The target was diadenosine hexaphosphate hydrolase.

Target sequence: MIVRRCAGGVVFYANKVLIVKNDRGEWTLPKGKINEDEFQHESAVLRVKEEAGVDATVIETAGDTMYEFFSRSRQKEICNAVMWYIMETETTEYILNDDLIDGGFYKVKEALDMLTHSKEKSLVDISYKKYKDLKKQIVEGNATV

Starting antibody Fv, with heavy chain (HC) and light chain (LC) each numbered sequentially: VH: QVQLQESGPGLVKPSETLSLTCTVSGFSVSRADWHWVRQAPGKGLEWLGVIIIFGRTYYNTPFTSRLTISVDTSKNQFSLKLSSVTAADTAVYYCARELSNRFRHWGQGTLVTVSS VL: EIVLTQSPDFQSVTPKEKVTITCRASQSVSKRLHWYQQKPDQSPKLLIKHATTLQSGIPSRFSGSGSGTDFTLTINSLEAEDAATYYCQQSKNYTRTFGQGTKLEIK

The predicted pose of the binder on its target:
């Protein structure tokens, strides 16, 4: 079994979240391999930019997921271990990497229905609640300053 | 409003180092990818390099041995140093902010002349 | 290195005519191609992002098309203020490249 260490983002713009569709037709969150010389949160930001052309800022950790699949090209079992980060962006502009066949910003409720993997549905749901709480705290803090 | 302004000497002697600064207002220099682009008189645009978020740099191949791009977060600035200049380096130098892969915001440009 | 070749290098045009400028990439850049307008003594100005999307504030007479290696900038009903040099630029890689430019002049 090969273990791939990846990082990715739960990227919000207001009540919308960025999701992408891979060449297997699966709706997922943007992610990629953690390269040497990168901290995990840096990898997440860079991979989101590379996958979807989105300039995102990390707000908080979102959690981890692990899933296994068989790679036909490698003829081996692969385990993806993904570190996820809650992020936000200034706009909903995006441009997908060539390997992705669809994607964009969707209202969180719609994205929960579209996402292929239940663990990522749970991650988005929890992350959105945490994101709203963090934004509420920032607004209240700025209002008292 | 994001605004970019180039500054530095307009005249540089051959063999010396060309040094320019781009001052950013209305946005944090630490949160974007920043580019330098130049244009020799009467010629087209030439991309020089980028410093991306977290400080990694990428340079156009002819400049890899002479070019350094850096960020100063305390002054909200990023800079260009081009060593061992010749008359061929005479150009208008632009700084630019990248947004979603394209150059959305540009400075006004500053002419640098390389001459004895 | 991804080379962008524009055509034509120069064109003298009559107001209100349709103008077409092409950009060919030496390898696929998908939709990661952008168009800029530059008037004399001014900074470049973004016209078209991501091959086909008109930048906010740009007149609707400008449009972009293409994907992969062949791209087109179109000006429907040219106006005198459109006299400028036009550049395509790819963003497939961290190392960017520009086309050599297309200069439009008014007859």
């Amino acid at each position: 079994m090969i273990v791939r260490r990846c990082a990715g983002g739960v990227v919000f713009y207001a009540n919308k979240v960025l999701i992408v569709k891979n060449d297997r037709g699966e709706w997922t969150l943007p992610k990629g391999k953690i390269n040497e010389d990168e901290f995990q949160h840096e990898s997440a930001v860079l991979r989101v930019k590379e996958e979807a052309g989105v300039d995102a800022t990390v707000i908080e950790t979102a959690g981890d997921t692990m899933y296994e699949f068989f790679s036909r090209s490698r003829q081996k079992e692969i385990c993806n271990a993904v570190m996820w980060y809650i992020m936000e962006t200034e706009t909903t502009e995006y441009i997908l990497n060539d390997d992705l066949i669809d994607g964009g910003f969707y209202k969180v409720k719609e994205a929960l229905d579209m996402l292929t993997h239940s663990k990522e549905k749970s991650l988005v749901d929890i992350s959105y609640k945490k994101y709203k709480d963090l934004k509420k705290q920032i607004v209240e803090g700025n209002a008292t300053v | 409003q994001v605004q970019l302004q180039e500054s530095g000497p307009g005249l540089v002697k051959p063999s010396e180092t060309l040094s320019l600064t781009c001052t950013v207002s209305g946005f944090s220099v630490s949160r974007a990818d920043w580019h330098w682009v130049r244009q020799a008189p009467g010629k087209g645009l030439e991309w020089l390099g980028v410093i991306i978020i977290f400080g990694r740099t990428y340079y156009n191949t002819p400049f890899t041995s002479r070019l350094t791009i850096s960020v100063d977060t305390s002054k909200n600035q990023f800079s260009l140093k081009l060593s061992s200049v010749t008359a061929a380096d005479t150009a208008v130098y632009y700084c630019a902010r990248e947004l979603s892969n394209r150059f959305r915001h540009w400075g006004q440009g500053t002419l640098v002349t390389v001459s004895s | 290195e991804i080379v962008l070749t524009q055509s034509p290098d120069f064109q003298s045009v009559t107001p209100k005519e349709k103008v077409t400028i092409t950009c060919r990439a030496s390898q696929s850049v998908s939709k990661r191609l952008h168009w800029y307008q530059q008037k004399p003594d001014q900074s470049p100005k973004l016209l078209i992002k991501h091959a086909t999307t008109l930048q906010s504030g740009i007149p609707s007479r400008f449009s972009g098309s293409g994907s992969g290696t062949d791209f087109t900038l179109t000006i429907n009903s040219l106006e005198a203020e459109d006299a400028a040099t036009y550049y395509c630029q790819q963003s497939k890689n961290y190392t960017r490249t520009f086309g050599q430019g297309t200069k439009l002049e008014i007859k």

All structures and effects described here came from a predictive model, not from measurement, and real binding may differ.

The first mutant combined HC D33W with LC R32K, and its predicted affinity went up. HC D33 had formed a salt bridge with target K49 but lay near the like-charged target D55. Tryptophan packed against target K49 instead, plausibly relieving that repulsion. LC K32 still rested on target I95 but lost the arginine's backbone hydrogen bonds, while HC R56 switched its salt bridge from target E38 to E42. This mutant became the reference.

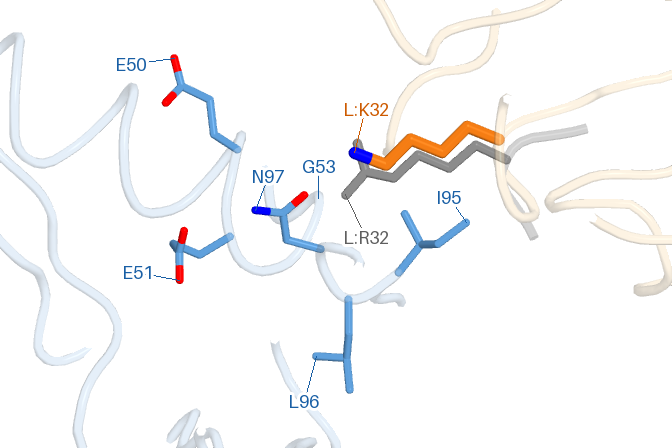
LC R32K is shown near target E50 and I95, with the old side chain gray, the new one orange and target residues blue. Throughout, dashed lines are the polar contacts of just the one model drawn; the discussion ignores those that don't recur across predictions.

Following HC W33F and F54K, the target was predicted to be bound far more weakly than by the reference. The model could not place this mutant reliably. HC F54 had lain against target H41, E42 and V45, so losing that ring while shrinking the one beside target K49 may have removed too much packing. Neither mutation was kept.

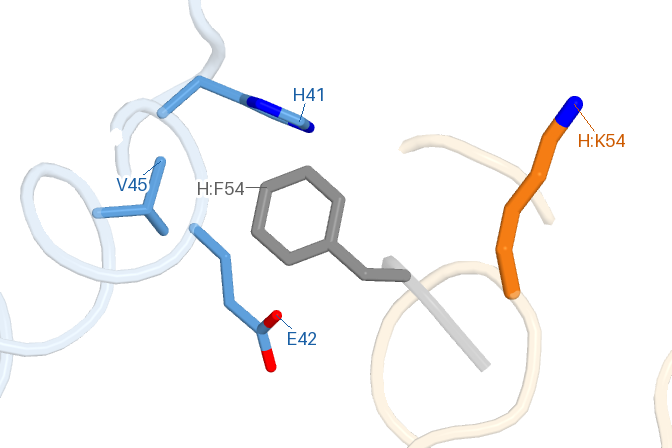
HC F54K is overlaid on the earlier pose beside target H41, E42 and V45.

Carrying HC W33D, S100G and N101D, the binder was expected to attach much less firmly, and the reference stood. No dependable pose emerged. The backbone of HC S100 had hydrogen-bonded to target D55; glycine may have loosened this loop, and two added carboxylates probably suited the acidic surface poorly.

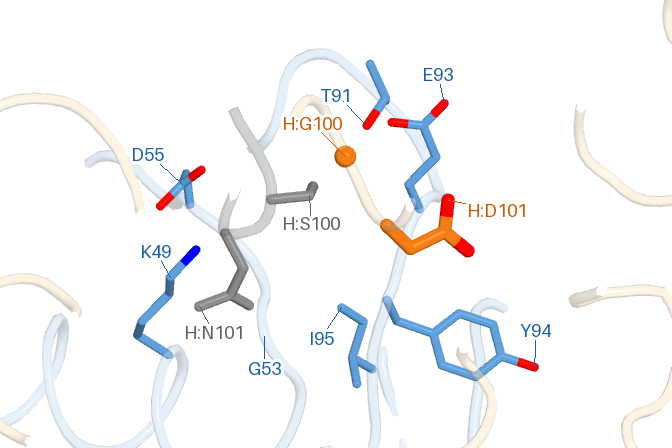
HC S100G and N101D are shown with target K49, G53, D55 and I95.

For this binder, HC R56Y, L99K and R102H together were neutral in predicted binding and were not adopted. HC Y56 kept a hydrogen bond to the backbone of target D37, exchanging salt bridges for hydrogen bonding and packing at target E42. HC H102 likewise replaced a salt bridge to target E93 with a hydrogen bond, and HC K99 only grazed the surface. The new polar contacts seemed roughly to compensate for the old.

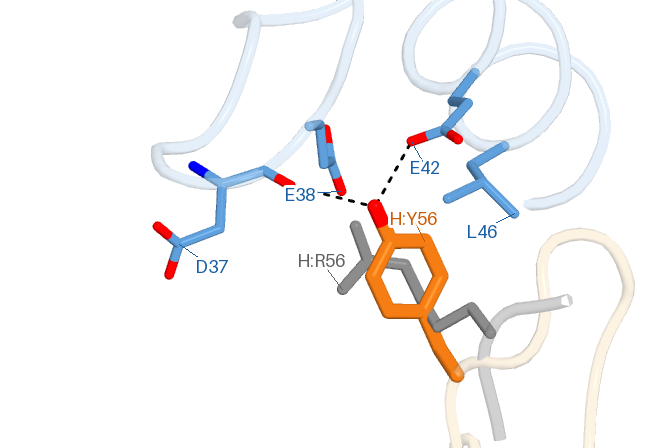
HC R56Y is shown with target D37, E38, E42 and L46.

Next, HC R31M and S100Y were examined, and modelled binding was essentially unaffected. Methionine gave up a salt bridge with target E88 to lie against target T57. Tyrosine added packing on target V54, D55 and E93 and a hydrogen bond to target T89, but HC F27 and R97 lost their contacts with target E90. Gains and losses apparently cancelled, and the reference was retained.

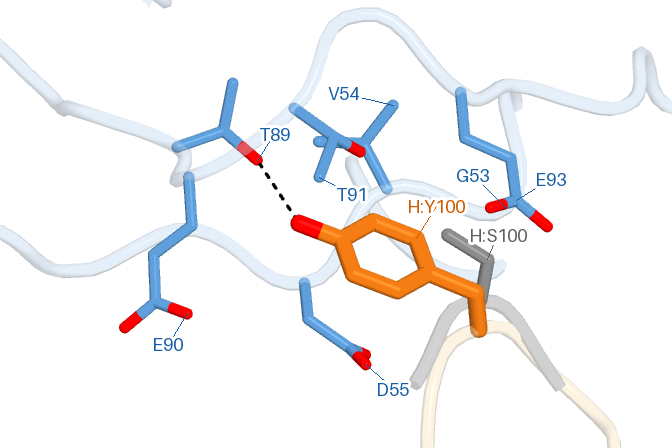
HC S100Y is shown among target V54, D55, T89 and E93.

The mutant with HC R56H and R97L registered a steep drop in predicted affinity and was set aside. HC R56 had formed salt bridges with target D37 and E42, and HC R97 with target E90. The new pose was uncertain, but removing two positive charges probably weakened attraction to these carboxylates.

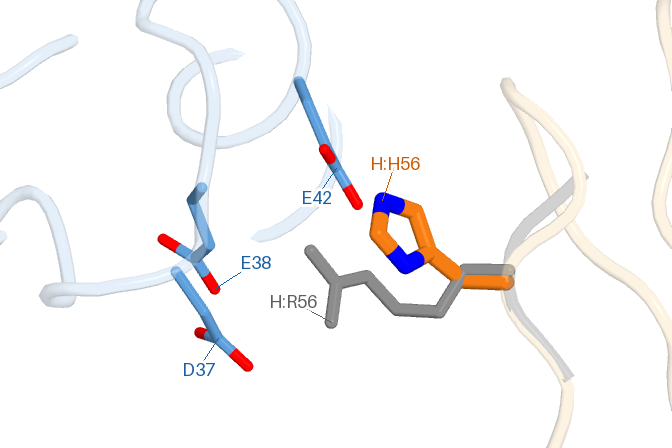
HC R56H is overlaid on the earlier pose near target D37, E38 and E42.

After HC R97N and S100R, the target was expected to be held far less well, so the reference stayed. Asparagine could not reproduce the salt bridge to target E90, and arginine may have been awkward to accommodate near target D55. Without a trustworthy pose, the contacts could not settle the cause.

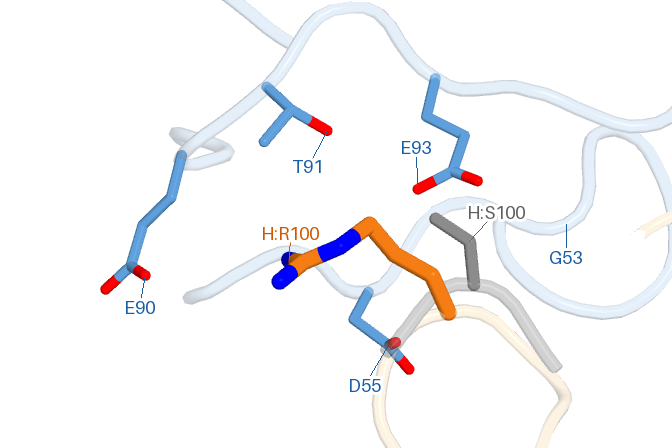
HC S100R is shown with target D55, E90 and E93.

With HC L99Y and LC Y94S, the binder was predicted to grip much less firmly, and both were discarded. HC Y99 gained packing on target T91, where leucine had hardly engaged the target. LC S94, however, lost the tyrosine's hydrogen bond to target E50, presumably being too short to reach it. LC S30 also lost its hydrogen bond to target D98, and these losses may have outweighed the gains.

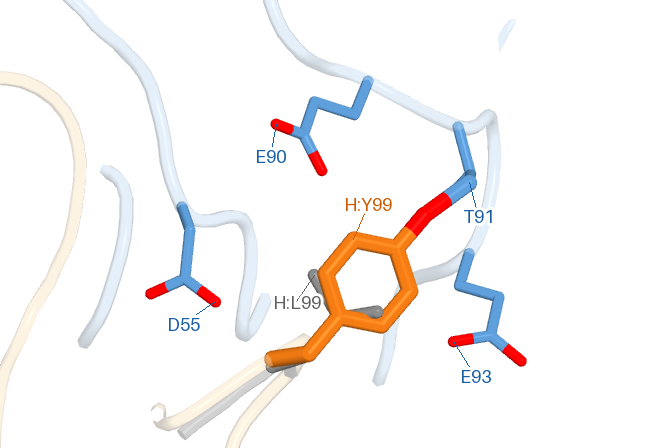
HC L99Y is shown near target D55, T91 and E93.

The pair HC R102Y and LC H50Y helped predicted binding. HC Y102 traded a salt bridge with target E93 for a hydrogen bond and packing against the same residue. LC Y50 preserved the histidine's packing on target I95 and added its own hydrogen bond to target E93. Tyrosine offers both a ring and a hydroxyl, which likely suited a carboxylate next to a hydrophobic side chain. This mutant became the reference.

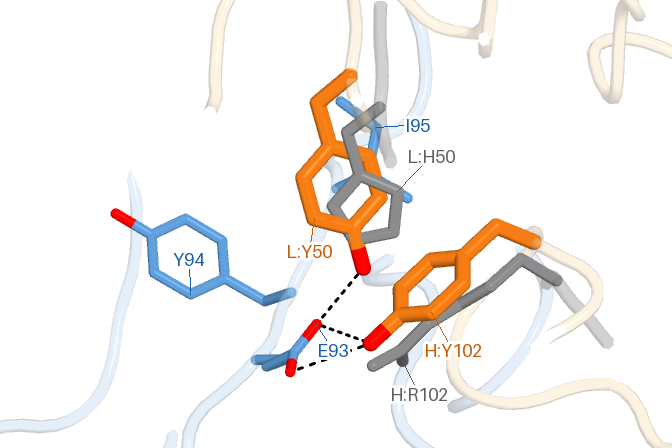
LC H50Y and HC R102Y are shown beside target E93, Y94 and I95.

When HC F54H and R56H were examined, computed binding was greatly diminished, and neither was carried forward. The model found no convincing placement. Histidine is more polar than phenylalanine and, unlike arginine, mostly uncharged, so both the packing on target V45 and the attraction to target D37 and E42 may have suffered.

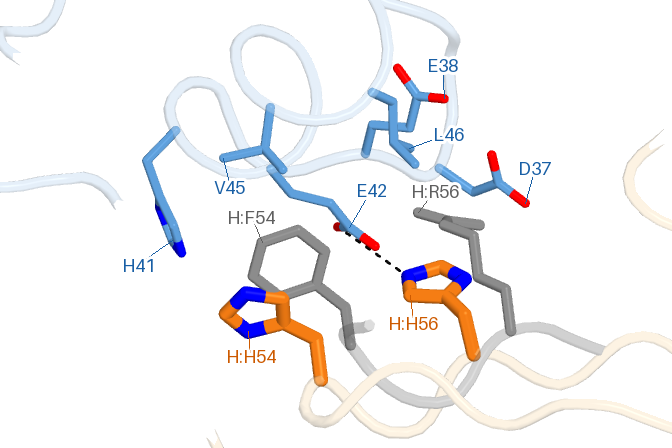
HC F54H and R56H are shown with target D37, H41, E42 and V45.

For HC F54K with LC K32L, predicted affinity was sharply down, leaving the reference unchanged. The mutations removed the ring lying on target H41, E42 and V45 and a positive charge beside target I95, and the resulting pose was unreliable. A second large loss involving HC K54 suggested that positive charge could not replace aromatic packing there, although both mutants carried another change.

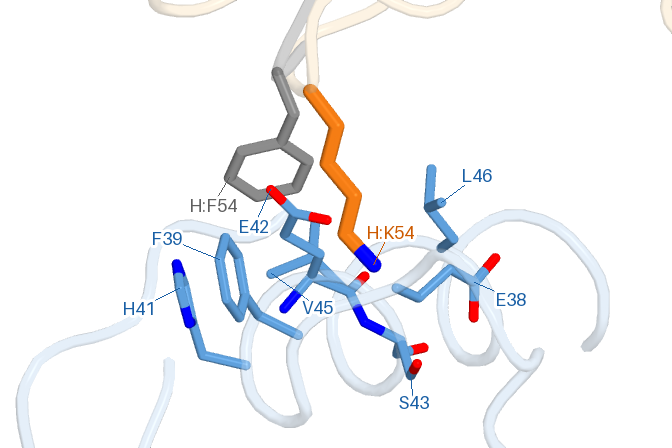
HC F54K is overlaid on the earlier pose near target H41, E42, V45 and L46.

Following HC F54W, HC L99I and LC K32R, the target was predicted to be bound better than by the reference. HC W54 kept packing on target E42 and V45 and added a hydrogen bond to that glutamate, something a phenyl ring cannot offer. HC I99 packed against target E93, whereas leucine had only brushed target D55. The restored LC R32 regained its hydrogen bonds to the backbone of target E50 and I95. Elsewhere, HC W33 extended its packing to target L46 and D55, and HC R31 gained a salt bridge with target E88. All three mutations passed into the new reference.

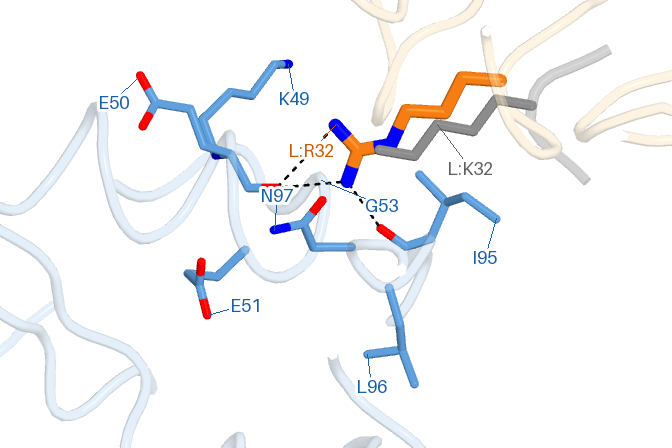
LC K32R is shown with target E50, I95 and their neighbours.

Bearing HC R56K and Y102G, the binder was expected to attach far less firmly, and the mutant was dropped. Lysine kept the positive charge yet only skimmed target D37, losing the arginine's salt bridges, hydrogen bond and packing. Glycine made no stable contact where tyrosine had engaged target E93, and HC I99 lost its packing there too. Charge alone appeared insufficient to preserve the contacts at HC position 56.

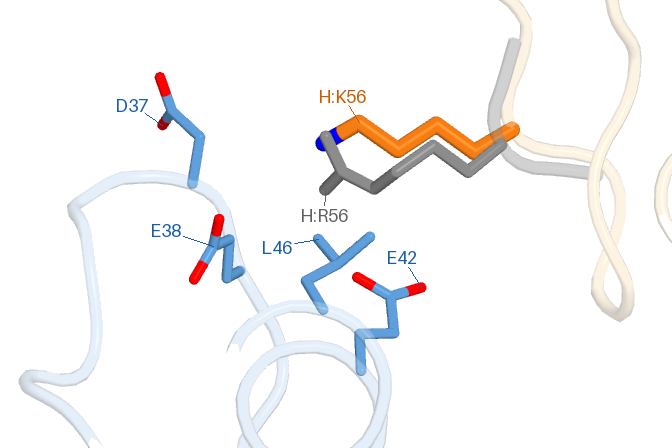
HC R56K is shown beside target D37, E42 and L46.

Reverting two positions, through HC W33D and W54F, hindered predicted binding, and the reference was kept. Aspartate recovered the salt bridge with target K49 but surrendered packing on target L46, K49 and D55. Phenylalanine still lay against target E42 and V45, without the hydrogen bond. HC R31 and R56 also lost salt bridges to target E88 and E42, respectively, so the tryptophans may have helped to seat their neighbours.

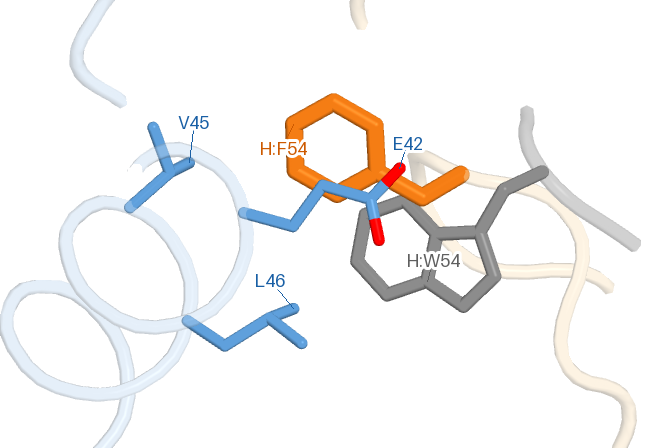
HC W54F is shown near target E42, V45 and L46, with the old binder overlaid on the new pose.

The best design overall carried HC D33W, F54W, L99I and R102Y together with LC H50Y, and had its original LC R32 back. Its interface was modelled with confidence, and it was predicted to bind far better than the starting antibody.

Final sequence: VH: QVQLQESGPGLVKPSETLSLTCTVSGFSVSRAWWHWVRQAPGKGLEWLGVIIIWGRTYYNTPFTSRLTISVDTSKNQFSLKLSSVTAADTAVYYCAREISNYFRHWGQGTLVTVSS VL: EIVLTQSPDFQSVTPKEKVTITCRASQSVSKRLHWYQQKPDQSPKLLIKYATTLQSGIPSRFSGSGSGTDFTLTINSLEAEDAATYYCQQSKNYTRTFGQGTKLEIK

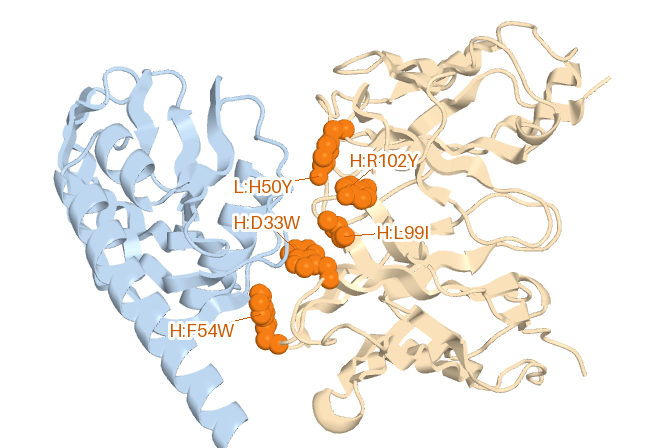
The whole final complex is shown with the target pale blue, the binder pale orange and the side chains that differ from the start as orange spheres.

Because mutations were always tested in groups, each position's preference remained an inference. On this largely acidic surface, the predictions favored aromatic side chains, especially those able to hydrogen-bond as well as pack. These were HC W33 against target L46, K49 and D55, HC W54 against target E42 and V45, and HC Y102 and LC Y50 around target E93, supported by HC I99. They also favored keeping LC Y94 at target E50, LC R32 at the backbone of target E50 and I95, and HC R56 at target D37 and E42, where tyrosine seemed tolerable too.

The changes to avoid, judging by the mutants predicted to bind worse, were aspartate or phenylalanine at HC 33, lysine or histidine at HC 54 or 56, and glycine at HC 100 or 102. Shortening LC Y94 or replacing HC R97 also accompanied large predicted losses. Overall, the model favored side chains with the reach and shape to pack against the target and meet its polar groups, over positive charge alone.